Antibody mutations at the surface of an archaeal DsrE family protein

The target was an archaeal DsrE family protein: MAEDVLIVLNDAPYGTEKSYNGLRLAITLQARSNSVKVFLMADSVSCGLPKQETPPGYYNIGEMLERVLAKGGRVAACGSCMKARGLTVEGLVKGIEQGSMALLSEWTEKCGKIHSF

The starting binder was an antibody Fv: VH: DVQLQESGPSLVKPSQTLSLTCSVTGDSIEGFDLSWIRKFPGNRLEYMGFVYHDGETYYNPSLKSRISITRDTSKNQYYLDLNSVTTEDTATYYCANKDLDYWGQGTLVTVSA VL: DIVLTQSPATLSVTPGNSVSLSCRASQSIGKALHWYQQKSHESPRLLIKYADRSMSGIPSRFSGSGSGTDFTLSINSVETEDFGMYFCQQDFDLNPTFGGGTKLEIK

All structures, and all verdicts on whether binding rose, fell or held, came from computation rather than measurement. Heavy and light chain residues carry the prefixes H: and L:, target residues carry none, and numbering is sequential along each chain.

In the starting model, the heavy chain lay against a target loop, with H:Val2, H:Phe32 and H:Tyr102 packed on Pro56. H:Asp54 and H:Glu56 formed salt bridges to the helical Arg24. The light chain faced the helix bearing Glu63, Glu66, Arg67, Ala70 and Lys71. Each candidate was made from, and compared with, the incumbent, the best design so far.

1. Introducing H:Phe32 to Leu, H:Asp33 to Leu and H:Asp54 to Glu sharply lowered predicted affinity. Previously, H:Phe32 had packed on Pro56 and Gly57, the H:Asp33 backbone had hydrogen-bonded to Gly57, and H:Asp54 had paired with Arg24. The candidate could not be placed reliably on the target, and no single mutation could be blamed.

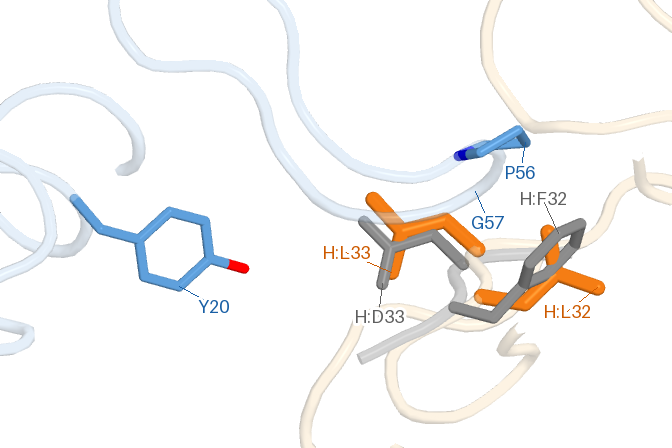
H:Phe32 to Leu and H:Asp33 to Leu near Tyr20, Pro56 and Gly57, with old side chains gray, new ones orange and target residues blue. Dashes in these pictures mark polar contacts in a single prediction; only those that persist from model to model count as bonds in the text.

2. According to the structural model, L:Phe92 to Gly greatly decreased binding. This CDR-L3 residue had packed on Lys71 and hydrogen-bonded to it through the backbone. With glycine, no dependable pose emerged. Removing the side chain probably cost packing and made the loop more flexible.

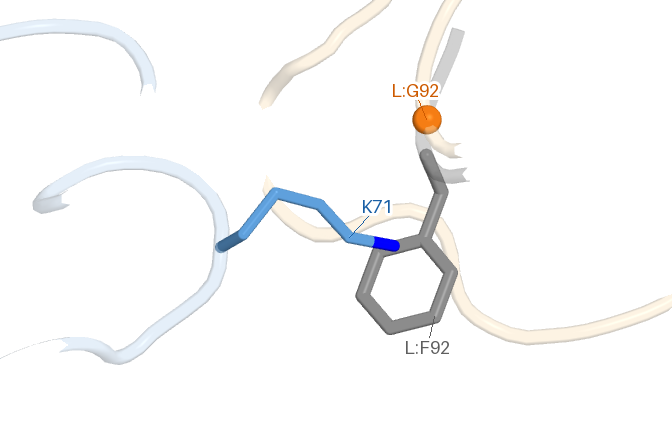
L:Phe92 to Gly beside Lys71.

3. With H:Gly31 to Phe, H:Asp99 to Asn and L:Arg53 to Lys present, the binder's hold was predicted to tighten. In CDR-H1, phenylalanine packed on Glu17, Tyr58 and Tyr59, where glycine had offered almost nothing. In CDR-H3, neutral asparagine removed a negative charge near Glu63 and hydrogen-bonded to Arg67. L:Lys53 kept the salt bridge to Glu66. Elsewhere, L:Lys49 paired with Glu66 and L:Tyr50 hydrogen-bonded to Arg67, while H:His53 left Tyr59. Added packing and reduced repulsion were both plausible causes. This candidate became the incumbent.

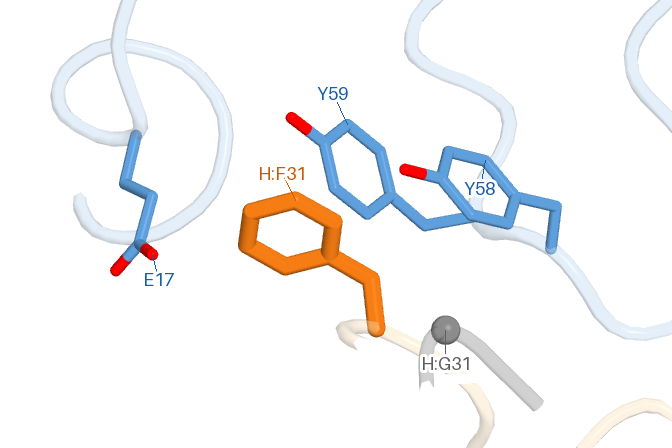
H:Gly31 to Phe beside Glu17, Tyr58 and Tyr59.

4. In the calculations, H:Tyr102 to Gln appeared to compromise binding. The CDR-H3 tyrosine had rested on Pro56, which glutamine only grazed. Aromatic rings stack well against proline, and a flexible amide was probably a poor substitute.

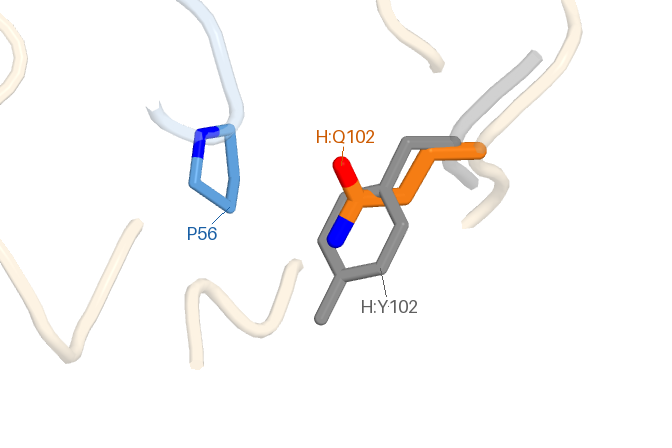
H:Tyr102 to Gln beside Pro56.

5. The computed call for L:Asp91 to Val was a large loss. The CDR-L3 aspartate had formed a salt bridge with Arg67, and the variant had no trustworthy pose. Valine can neither balance arginine's charge nor accept side-chain hydrogen bonds, which likely explained the result.

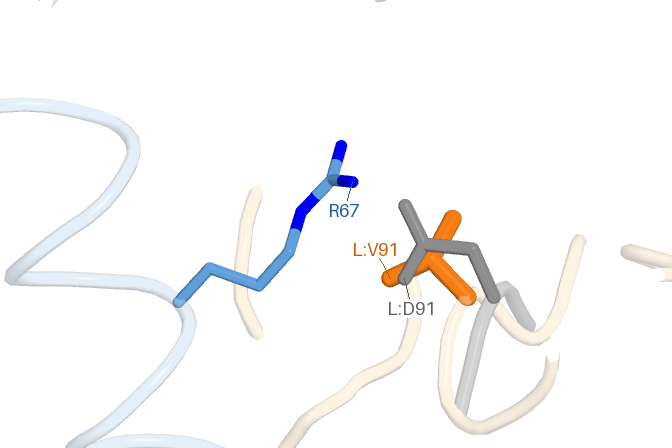
L:Asp91 to Val beside Arg67.

6. Following H:Phe32 to Asn, L:Lys31 to Ser and L:Asp93 to Leu, the target was expected to be bound far worse than by the incumbent. H:Phe32 had packed on Gly57, L:Lys31 had met Ala70 through packing and a backbone hydrogen bond, and L:Asp93 had only brushed Ala31. Smaller polar residues may have weakened the packing, but the pose was too uncertain to tell.

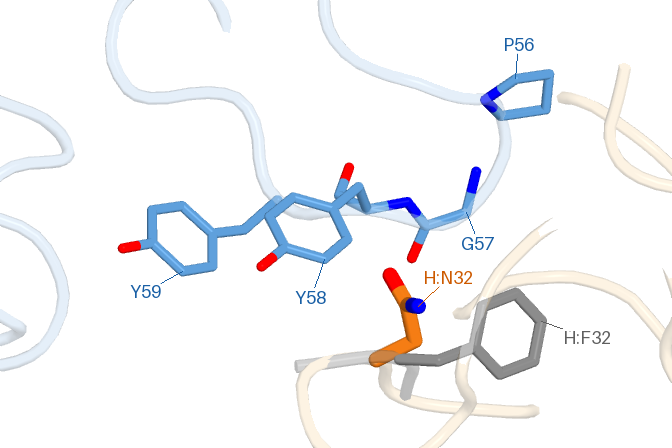
H:Phe32 to Asn, laid onto the earlier design's pose, near Pro56, Gly57, Tyr58 and Tyr59.

7. Introducing H:Tyr102 to Lys lowered predicted affinity. Lysine made no lasting contact with the target, and H:His53 replaced H:Phe31 against Tyr59. Like glutamine, lysine lacks a flat face, which again suggested that Pro56 preferred a ring.

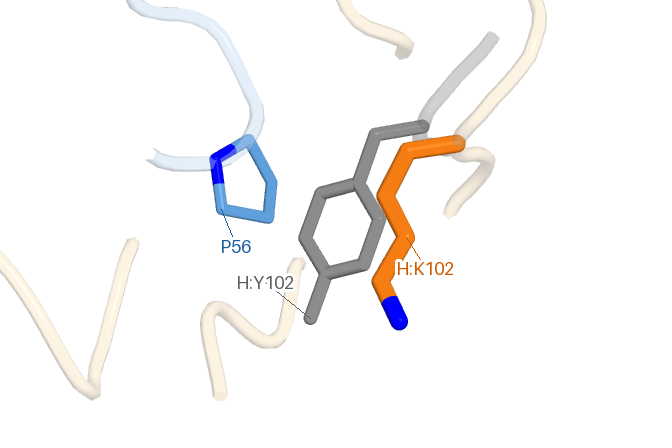
H:Tyr102 to Lys beside Pro56.

8. According to the model, H:Asp101 to Tyr, L:Gly30 to Asp and L:Lys53 to Arg greatly decreased binding, leaving no reliable pose. H:Asp101 had made no stable target contact, L:Gly30 had skimmed Ala70, and L:Lys53 had paired with Glu66. Arginine had made that same salt bridge in the starting design, so suspicion fell on the other mutations, perhaps through altered loop shape.

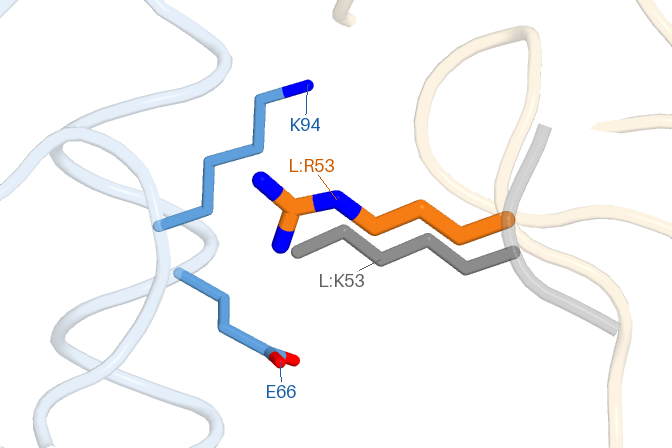
L:Lys53 to Arg near the target's Glu66 and Lys94.

9. With H:Asp54 to Trp, L:Ile29 to Val and L:Tyr50 to Glu present, the predicted hold loosened severely, and the binder's placement became uncertain. H:Asp54 had paired with Arg24, while L:Ile29 had scarcely reached Ala70. In CDR-L2, L:Tyr50 had packed on Glu66, Arg67 and Ala70 and hydrogen-bonded to Arg67. Losing a salt bridge, or replacing that ring with an acid near Glu63 and Glu66, could each have contributed.

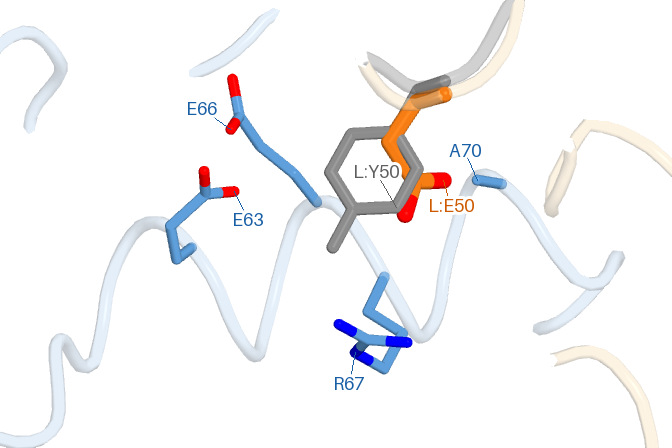
L:Tyr50 to Glu, laid onto the earlier design's pose, near Glu63, Glu66, Arg67 and Ala70.

10. In the calculations, H:Asp27 to Arg appeared to weaken binding. The CDR-H1 aspartate had hardly touched Pro55, whereas arginine packed on Pro55 and Tyr58. However, H:Phe31 lost its packing on Tyr59. That trade may have been unfavorable, though the contacts did not clearly explain the outcome.

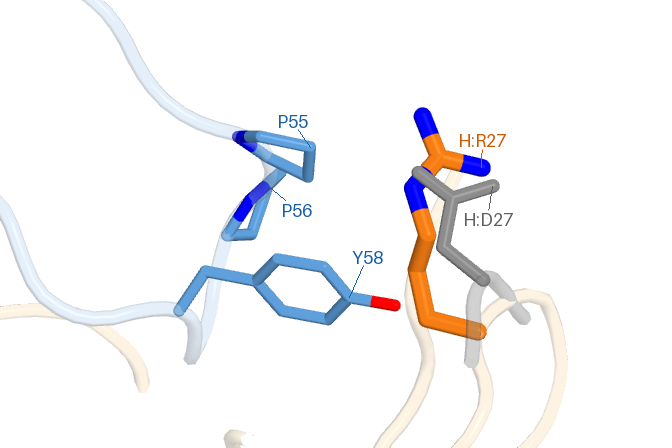
H:Asp27 to Arg near Pro55, Pro56 and Tyr58.

11. The computed call for L:Phe92 to Met was a gain, and this candidate became the incumbent. Methionine kept both the packing and the backbone hydrogen bond with Lys71, so the contacts alone did not explain the improvement. Its flexible chain may have fitted lysine's hydrocarbon stem better. Taken with the glycine result, this suggested a need for hydrophobic bulk, though not necessarily a ring.

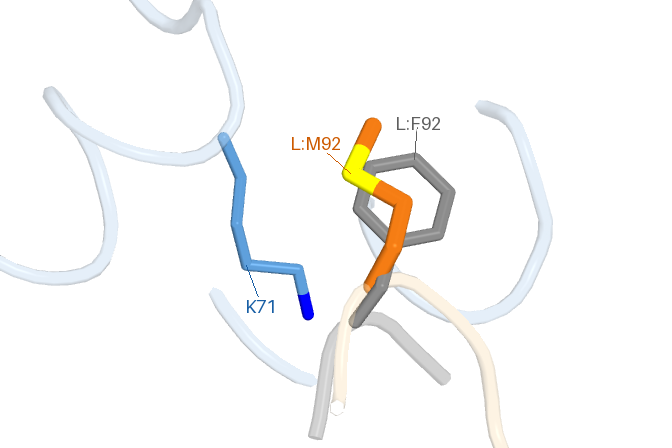
L:Phe92 to Met beside Lys71.

12. Following H:Ile29 to Leu, H:Asp33 to Glu and H:Tyr52 to Thr, the target was expected to be bound better than by the incumbent. H:Leu29 newly brushed Gly57, and H:Glu33 only grazed Tyr20, as aspartate had. In CDR-H2, threonine gave up tyrosine's packing on Arg24, while neighboring H:His53 gained a hydrogen bond to that arginine. L:Lys53 gained packing on Glu66, and H:Phe32 lost packing on Gly57. The smaller threonine may have made room for the histidine bond, but its effect was not isolated. All three mutations were carried forward.

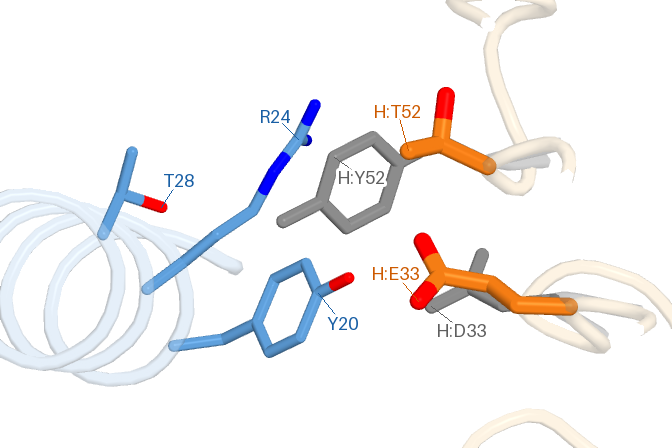
H:Tyr52 to Thr and H:Asp33 to Glu near the target's Tyr20, Arg24 and Thr28.

13. Introducing L:Gly30 to Ile, L:Tyr50 to His and L:Asp91 to Gln sharply lowered predicted affinity. Isoleucine added packing on Lys71, but histidine lost tyrosine's hydrogen bonds to Glu63 and Arg67. Glutamine lost the Arg67 salt bridge and a backbone hydrogen bond to Lys71, and H:Lys98 now lay near the like-charged Arg67. Hydrogen bonds from H:Ser28, H:His53 and L:Met92 also disappeared. As with L:Asp91 to Val, the result was consistent with Arg67 needing an acidic partner.

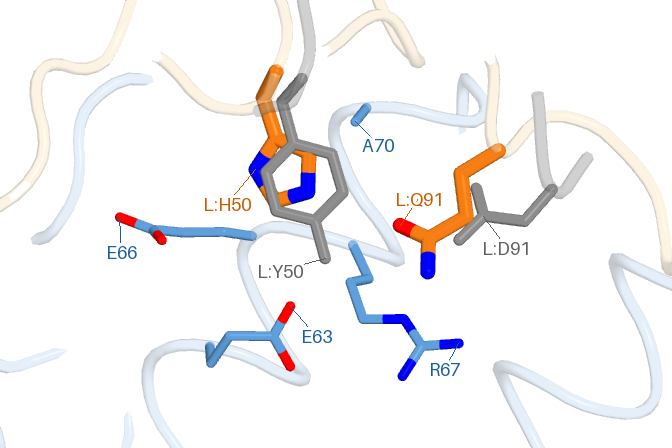
L:Tyr50 to His and L:Asp91 to Gln near Glu63, Glu66, Arg67 and Ala70.

14. According to the model, H:Phe32 to Leu, H:Thr52 to Pro and L:Ala32 to Gly greatly decreased binding. Leucine lost the backbone hydrogen bond to Gly57. Proline, like threonine, stayed clear of the target, and glycine lost alanine's faint contact with Lys71. Nearby, hydrogen bonds from H:His53 to Arg24 and from L:Met92 to Lys71 vanished, as did L:Tyr50 packing on Glu66. Rigid proline and flexible glycine may have disturbed the loops that positioned these residues.

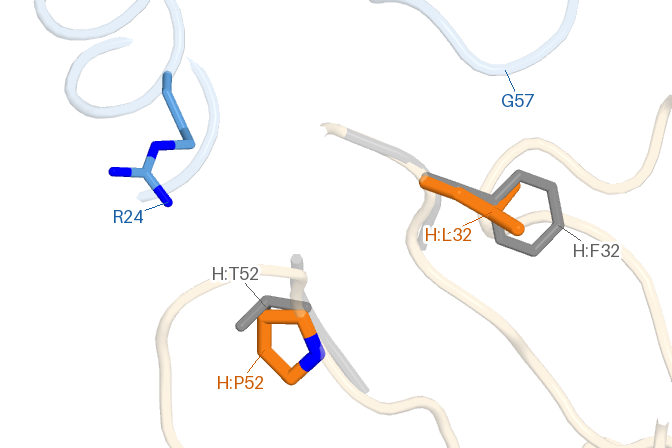
H:Phe32 to Leu and H:Thr52 to Pro near Arg24 and Gly57.

15. With H:Glu33 to Tyr, H:Asn99 to Val and L:Lys31 to Leu present, the predicted hold loosened greatly. Tyrosine only skimmed Tyr20 and Arg24, while L:Leu31 preserved lysine's contacts with Ala70. Valine lost asparagine's hydrogen bond to Arg67, H:Lys98 again approached that arginine, and H:His53 lost its hydrogen bonds to Tyr20 and Arg24. The loss of polar contacts, probably through the heavy chain mutations, seemed the likeliest cause.

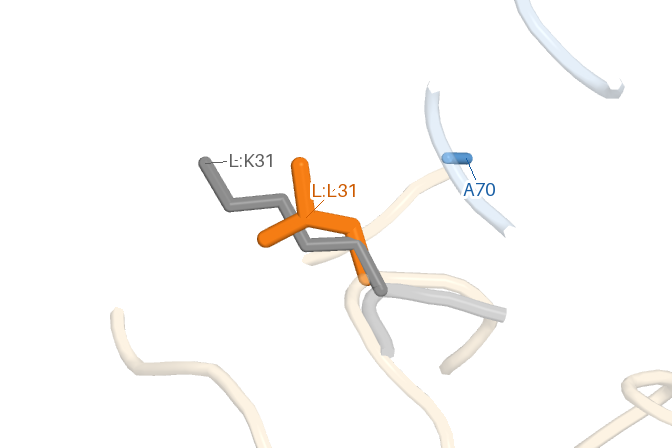
L:Lys31 to Leu beside Ala70.

The best design was candidate 12, which also carried the mutations of candidates 3 and 11. It had a confidently modelled interface and was predicted to bind far better than the starting design.

Its sequence was: VH: DVQLQESGPSLVKPSQTLSLTCSVTGDSLEFFELSWIRKFPGNRLEYMGFVTHDGETYYNPSLKSRISITRDTSKNQYYLDLNSVTTEDTATYYCANKNLDYWGQGTLVTVSA VL: DIVLTQSPATLSVTPGNSVSLSCRASQSIGKALHWYQQKSHESPRLLIKYADKSMSGIPSRFSGSGSGTDFTLSINSVETEDFGMYFCQQDMDLNPTFGGGTKLEIK

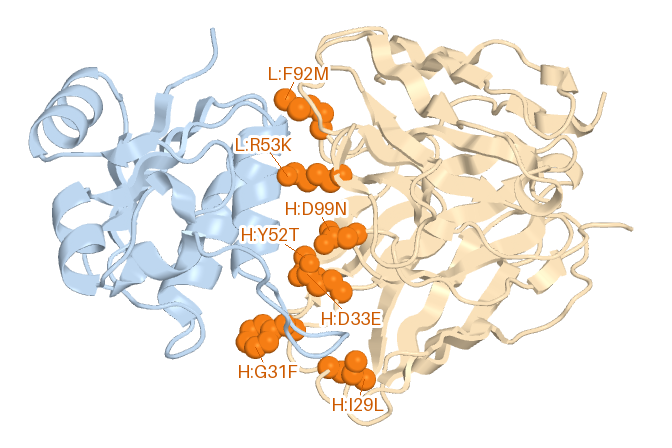
The final complex, with the target pale blue, the binder pale orange and side chains that differ from the start as orange spheres.

Along the target's Glu63 to Lys71 helix, the predictions favored an acid at L:91 for Arg67 and a substantial hydrophobic side chain at L:92 for Lys71, with methionine ahead of phenylalanine. At the target loop, they favored an aromatic ring at H:102 on Pro56.

Other preferences were less certain because they rested on combined mutations. These were phenylalanine at H:31 against Tyr58 and Tyr59, phenylalanine at H:32 beside Gly57, and neutral asparagine at H:99 and tyrosine at L:50 for Arg67. The best design also kept lysines at L:49 and L:53 facing Glu66, and H:His53 and H:Asp54 engaging Arg24.

The predictions argued against removing the charge at L:91, glycine at L:92, flexible polar side chains at H:102 and arginine at H:27. More tentatively, they discouraged adding bulk or changing loop flexibility at the expense of the hydrogen bonds around Arg24, Arg67 and Lys71.